User: A tryptophan sits on a strand of bL9, a protein of the bacterial large ribosomal subunit, and a 66-residue helical minibinder is modelled against it.

Target: MKIILRKDFEKLGKIGDVVEVKDGYARNYLIPKNIAYQATEGNMRALEEEKKQHAYRQQKEERNAQKVASKIESLSVTIKAKVGEDEKLFGSVTSQSIAEALTEQGITIDKRSIELEEPLKALGIYTVPIKLHPKVTAKLKVWIVRE

Starting binder: MSAERRRLLRELRRYLIELLGISDAEADKMVKRLENYTITELRRLVANVRREHEEEERERREREQQ

Predicted complex (target, then binder):
């Protein structure tokens, strides 16, 4: 009997997978426990339509993220900072600082999307990754200059 | 101004245009800001931007080979 999984089920597959199993296993365990439902022709067509709609939404989200990424990669931000002894910044440039600089350029992003391992502590030009989507990462040029 | 300082500023101007995609006029303004940097700061900045430029060139070549 072919069944459609309602949830991830180890050894059989993931939610939405179509799997062939023994009839007794499906009828006496998987279906009654709401782990799966029968892969009827109608259920298979409904599953395929749902997969198409989900894929369309995912592609739209990715395309929108690519548009934002293109804007980010077409510009650079300049951040003025005070310099202390040994040419180190008197503070640091954080993800918050970079997010604020982007907002001034008309781009609003969550500072948590800015992949900065440590605050920047020296003058220079930095390429800072910004994760806009699981499949989309933009690279922002940040120039830290002396105030 | 020392010869080293002039060389460093010329190299920085070129990299600023290439890395940031800015105009000659914008680059001139940025170089003017750099004139008050120490020679040590300029050396470190040149090393930083040279590394960024090399990384960007490597990535460009990888995209062209796909």
């Amino acid at each position: 009997m072919k069944i459609i999984l309602r949830k991830d089920f180890e050894k059989l597959g993931k939610i939405g997978d179509v799997v062939e199993v023994k009839d007794g296993y499906a009828r006496n365990y998987l279906i009654p426990k709401n782990i799966a439902y029968q892969a009827t022709e109608g259920n298979m067509r409904a599953l395929e339509e749902e997969k198409k709609q989900h894929a369309y939404r995912q592609q739209k989200e990715e395309r929108n993220a690519q548009k934002v990424a293109s804007k980010i990669e077409s510009l650079s931000v300049t951040i003025k900072a005070k310099v202390g002894e040994d040419e180190k910044l008197f503070g640091s440039v954080t993800s918050q600082s970079i997010a604020e600089a982007l907002t001034e350029q008309g781009i609003t992003i969550d500072k948590r999307s800015i992949e900065l391992e440590e605050p920047l502590k020296a003058l220079g030009i930095y390429t800072v990754p910004i994760k806009l989507h699981p499949k989309v990462t933009a690279k922002l040029k940040v120039w830290i200059v002396r105030e | 101004m020392s010869a080293e300082r002039r060389r460093l500023l010329r190299e920085l101007r070129r990299y600023l245009i290439e890395l940031l995609g800015i105009s000659d006029a914008e680059a001139d303004k940025m170089v003017k800001r750099l004139e008050n940097y120490t020679i040590t700061e300029l050396r470190r900045l040149v090393a930083n931007v040279r590394r960024e430029h090399e990384e960007e060139e490597r990535e460009r070549r990888e995209r062209e080979q796909q």

What does the site look like?

Model: The target's Trp143 and Ile125 form a hydrophobic patch on its strands, with Lys141, Arg146 and a loop bearing Glu87 around it. Every structure here is computed, and binding outcomes are inferred from those structures without any measurement. Each mutation alters the reference, meaning the best binder so far.

User: The binder's Asn48 rests on the target's Gly124 and hydrogen-bonds to the Ile125 backbone. What does Asn48 to Glu do?

Model: Predicted binding is far weaker, with no reliable placement of the binder. Glutamate cannot donate a hydrogen bond as the amide can, which may be the problem.

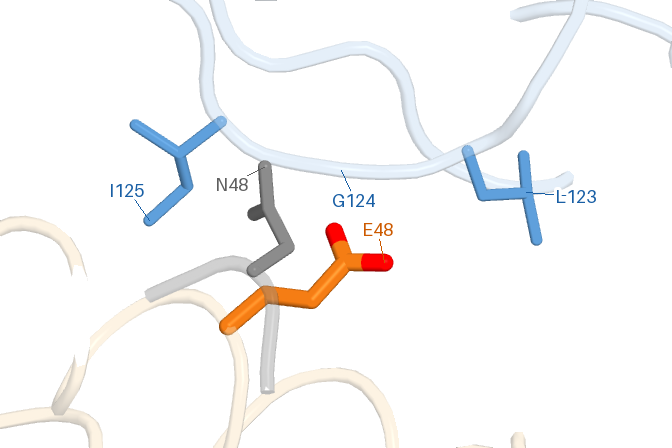
Asn48 to Glu near the target's Gly124 and Ile125, with the old side chain gray, the new one orange and target residues blue. These views use one predicted model apiece and draw its polar contacts as dashes; the text counts only contacts that most of the models share.

User: And Leu34 to Tyr, where leucine lies against the target's Trp143?

Model: It is predicted to destabilize the complex severely, leaving the pose uncertain. A large ring with a polar tip probably does not fit there.

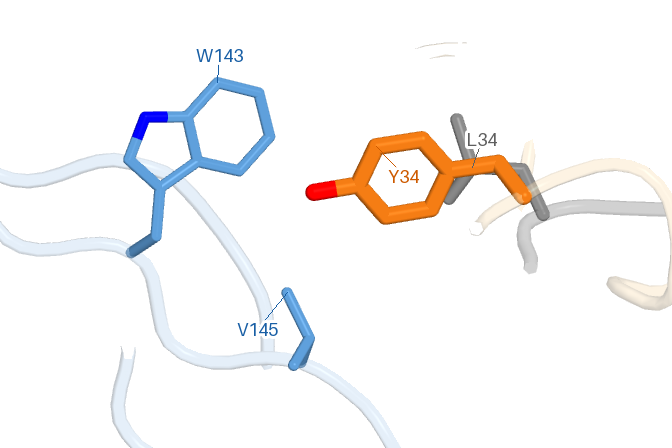
Leu34 to Tyr beside the target's Trp143 and Val145.

User: What about Asn48 to Trp, at that same contact with the target's Gly124 and Ile125?

Model: Predicted affinity falls sharply, and no dependable pose emerges. Like glutamate, tryptophan is longer than asparagine, so space against the strand may be limited.

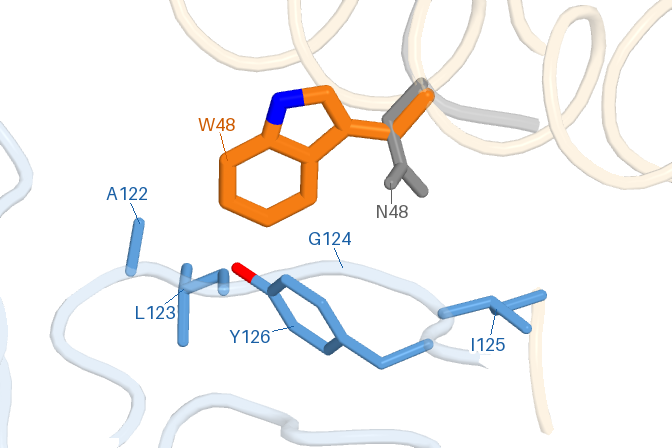
Asn48 to Trp, laid onto the earlier design's pose near the target's Gly124 and Ile125.

User: Thr38, in a binder loop, hydrogen-bonds to the target's Glu87. How does Thr38 to Ser fare?

Model: It is a better predicted binder and becomes the reference. Serine keeps the bond, and the binder's Arg33 gains one to the target's Arg146 backbone. Dropping the methyl may let the loop settle more comfortably.

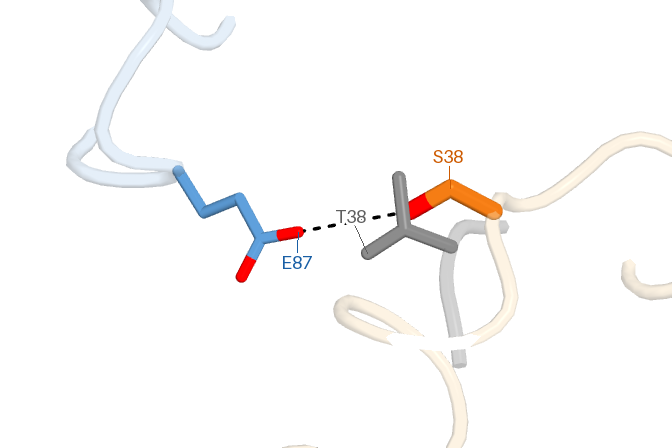
Thr38 to Ser beside the target's Glu87.

User: Arg44 to Gln replaces a salt-bridge partner of the target's Glu87. What follows?

Model: Predicted binding is about the same, so the reference stays. Glutamine only grazes Glu87, and the binder's Ser38 loses its bond to it, but the binder's acidic Glu41 no longer sits close to that like charge. These effects may offset each other.

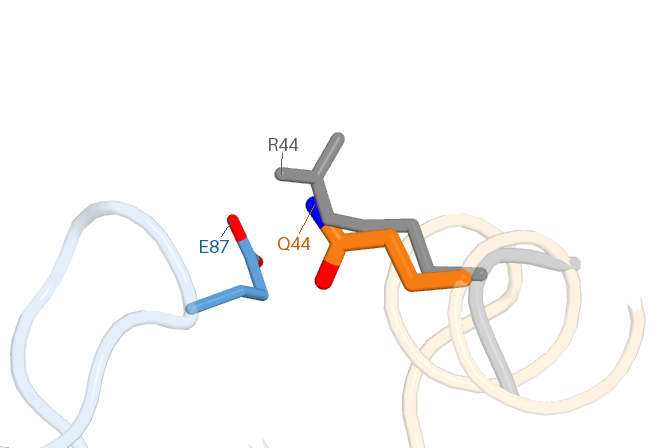
Arg44 to Gln near the target's Glu87.

User: The binder's Asn36 bonds through its backbone to the target's Arg146. What about Asn36 to Ile?

Model: This mutant is a poorer predicted binder. Isoleucine scarcely reaches Arg146, and the binder's Leu19 loses contact with the target's Ile125. A branched side chain may distort the end of the second helix.

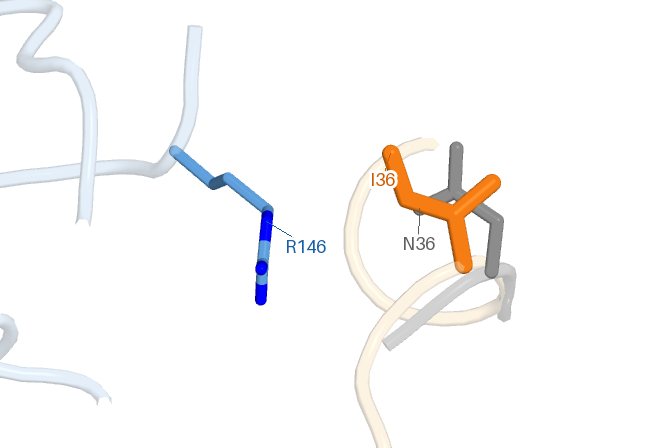
Asn36 to Ile near the target's Arg146.

User: And Glu55 to Arg, at a third-helix position with no stable target contact?

Model: Predicted affinity rises, and this mutant is the new reference. Arginine makes no lasting contact either, so the interface offers no explanation.

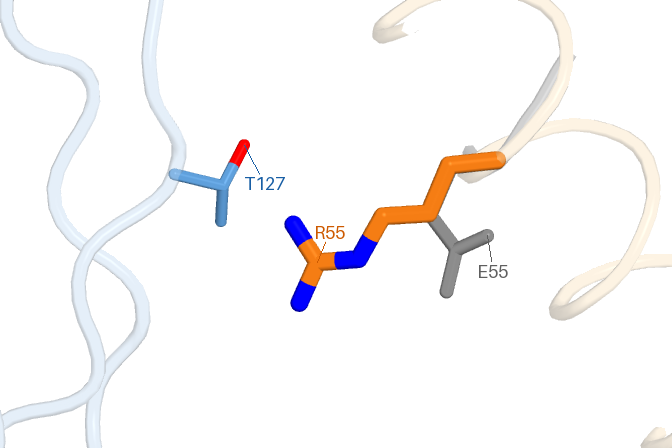
Glu55 to Arg with the target's Thr127.

User: Leu20, on the first helix, touches the target's Ser76, Ile125 and Lys141. What does Leu20 to Tyr do?

Model: Predicted binding is much weaker, and the binder has no convincing position. Tyrosine likely crowds a space that leucine already fills.

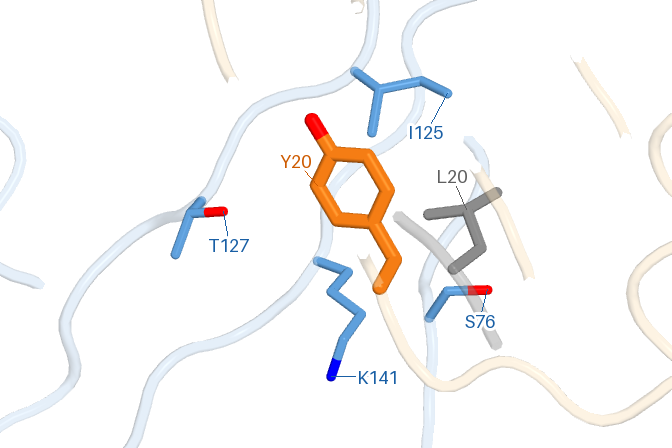
Leu20 to Tyr among the target's Ser76, Ile125, Thr127 and Lys141.

User: In this reference, Arg44 pairs with the target's Glu87 and bonds to the Asp86 backbone. What about Arg44 to His?

Model: Predicted affinity hardly moves, and the reference is retained. Histidine holds no consistent contact, and the binder's Glu41 again loses its close approach to Glu87. The salt bridge appears dispensable.

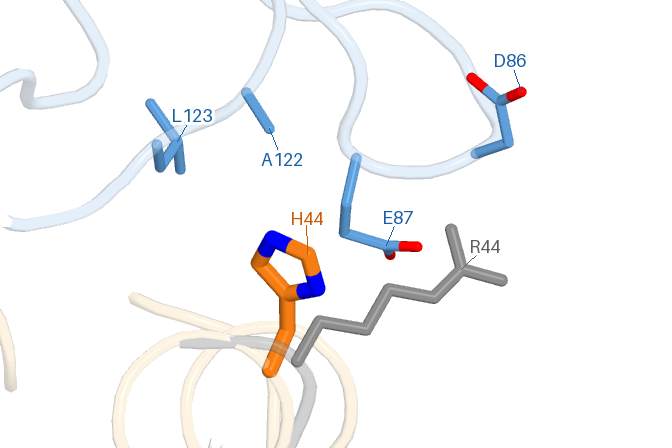
Arg44 to His near the target's Asp86 and Glu87.

User: Leu19 leans on the target's Ile125, and its backbone bonds to Lys141. How does Leu19 to Val fare?

Model: It is predicted to destabilize the complex greatly, with no trustworthy pose. Valine is shorter and less suited to helices, so it may not reproduce leucine's fit.

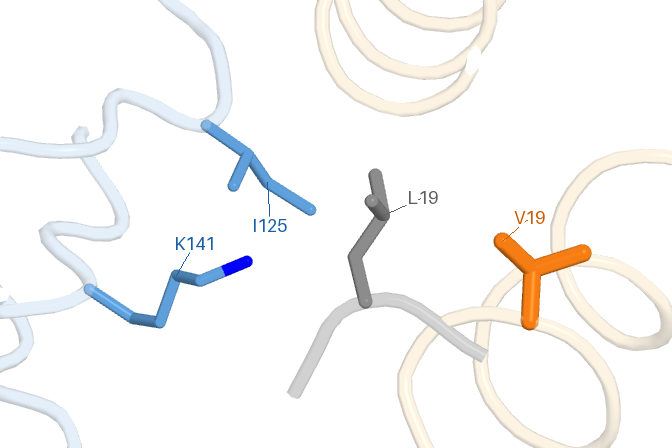
Leu19 to Val, laid onto the earlier design's pose beside the target's Ile125 and Lys141.

User: And Leu16 to Phe, where leucine meets the target's Trp143?

Model: The mutant is a far poorer predicted binder. Phenylalanine touches both Trp143 and Ile125, but the binder's Leu19 loses its bond to the target's Lys141, and its Leu45 shifts from the target's Leu123 and Trp143 to Gly124. The ring seems to displace its neighbors.

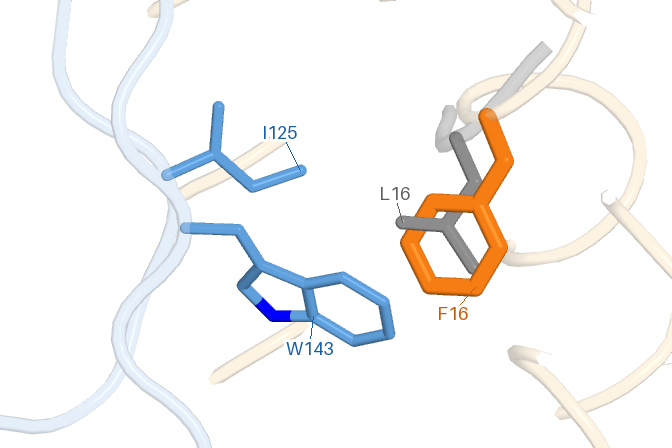
Leu16 to Phe beside the target's Ile125 and Trp143.

User: The binder's loop residue Tyr37 lies along the target's Arg146 and bonds to its backbone. What does Tyr37 to Glu do?

Model: Predicted affinity drops steeply, and the binding mode is unresolved. An opposite charge near Arg146 apparently cannot replace the ring's surface and the hydroxyl's reach.

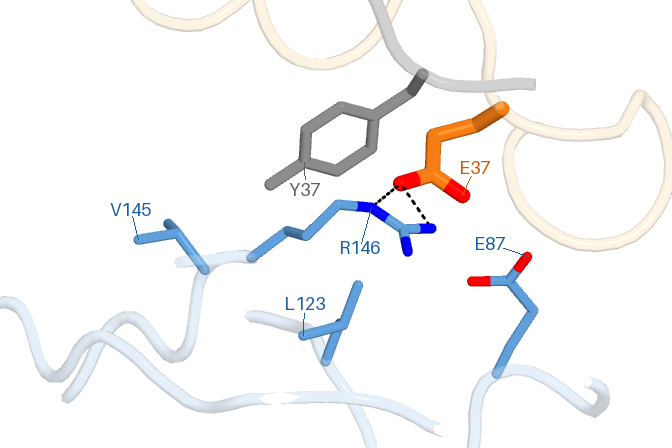
Tyr37 to Glu near the target's Leu123, Val145 and Arg146.

User: What about Arg44 to Lys, again at the contact with the target's Asp86 and Glu87?

Model: Predicted binding is essentially unchanged, so arginine stays. Lysine keeps the backbone bond and the salt bridge, yet fares like glutamine and histidine, suggesting a tolerant position.

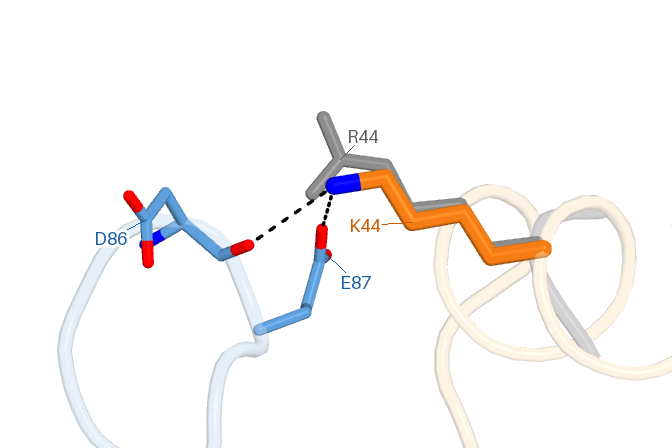
Arg44 to Lys beside the target's Asp86 and Glu87.

User: Asn48 now bonds to the target's Tyr126 as well as the Ile125 backbone, while touching Gly124. And Asn48 to Thr?

Model: Predicted binding weakens greatly. Threonine only brushes the target's Leu123 and Gly124 and makes neither bond, though the binder's Leu16 gains contact with Ile125. Since small and large replacements both fare badly, asparagine's exact amide geometry probably matters more than size alone.

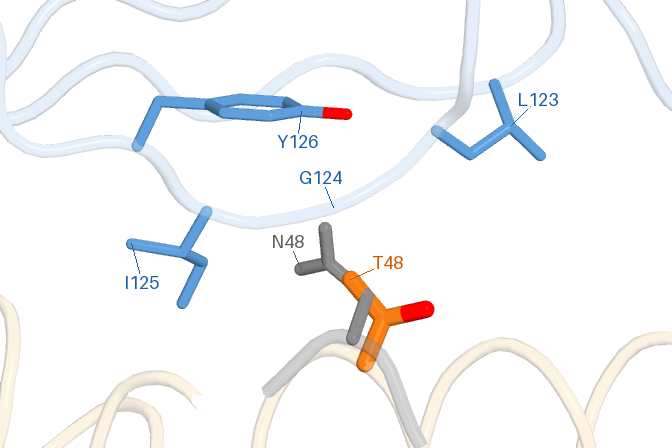
Asn48 to Thr near the target's Leu123, Gly124, Ile125 and Tyr126.

User: What does Leu19 to Tyr do, where leucine contacts the target's Ile125 and Lys141?

Model: It is a much poorer predicted binder, without a credible pose. Extra bulk seems no better suited here than valine's shorter branch.

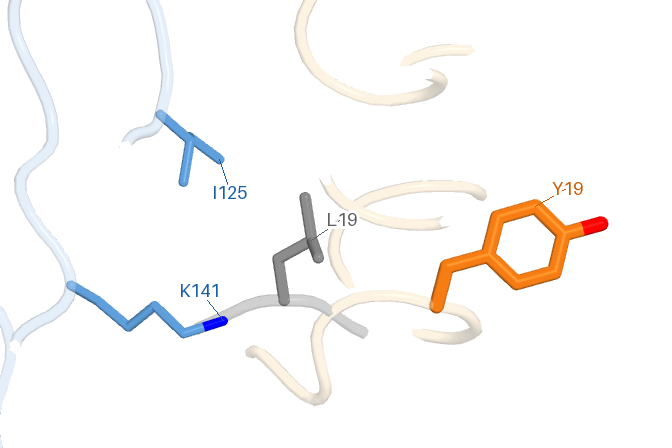
Leu19 to Tyr, laid onto the earlier design's pose beside the target's Ile125 and Lys141.

User: And Leu19 to Ala, at those same contacts?

Model: Predicted affinity falls a long way, and the placement is again uncertain. Alanine favors helices, so the three replacements together point to leucine's shape against the target's Ile125.

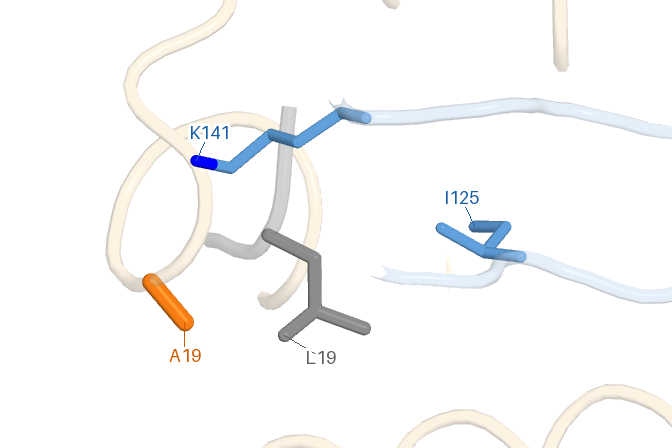
Leu19 to Ala near the target's Ile125 and Lys141.

User: Glu52, on the third helix, lies over the target's Ile125 and Tyr126 and bonds to Thr127's side chain and backbone. What about Glu52 to Ser?

Model: It is predicted to destabilize the complex heavily, and no firm pose is found. Serine is probably too short to reach Thr127.

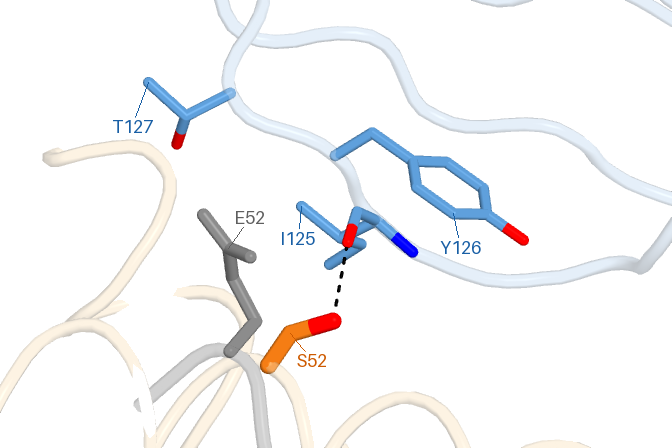
Glu52 to Ser near the target's Ile125, Tyr126 and Thr127.

User: The binder's Val49 touches the target's Ile125. How does Val49 to Met fare?

Model: Predicted binding is stronger, making this the reference. Methionine keeps the Ile125 contact and reaches Trp143, while the binder's Arg55 gains a hydrogen bond to the target's Thr127. The long, flexible chain likely fills room that valine leaves empty.

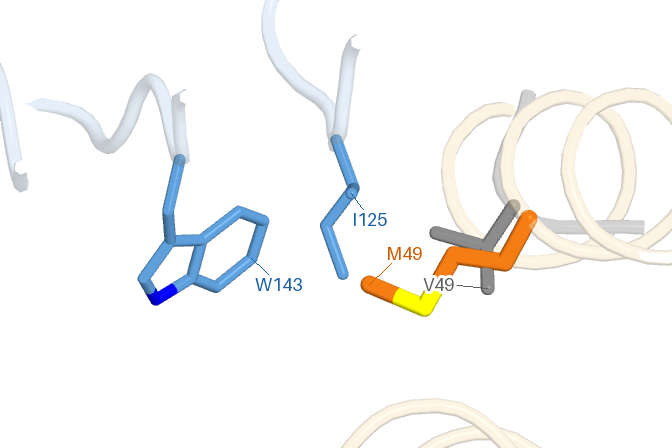
Val49 to Met beside the target's Ile125 and Trp143.

User: Which design is best overall?

Model: The one carrying Thr38 to Ser, Glu55 to Arg and Val49 to Met. It is a far better predicted binder than the start, with a confidently modelled interface.

Final binder: MSAERRRLLRELRRYLIELLGISDAEADKMVKRLENYSITELRRLVANMRREHEREERERREREQQ

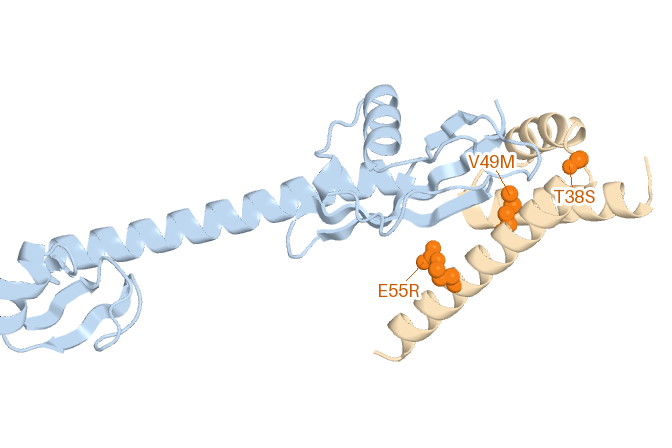
The final complex, with the target pale blue, the binder pale orange and side chains that differ from the start as orange spheres.

User: What does this target want from a binder?

Model: The predictions favor close, nonaromatic packing around the target's Ile125 and Trp143, from leucines at binder positions 16, 19, 20 and 34 and a methionine at 49. They also favor precise polar partners: the binder's Asn48 for the target's Ile125 backbone, Glu52 for Thr127, and Tyr37 for the Arg146 backbone.

At the edges, serine is preferred to threonine at binder position 38, arginine to glutamate at 55, and asparagine to isoleucine at 36, while 44 tolerates several polar side chains. The changes to avoid, by these predictions, are aromatic rings in place of those leucines, shorter side chains at 19 or 52, and giving up Asn48 or Tyr37.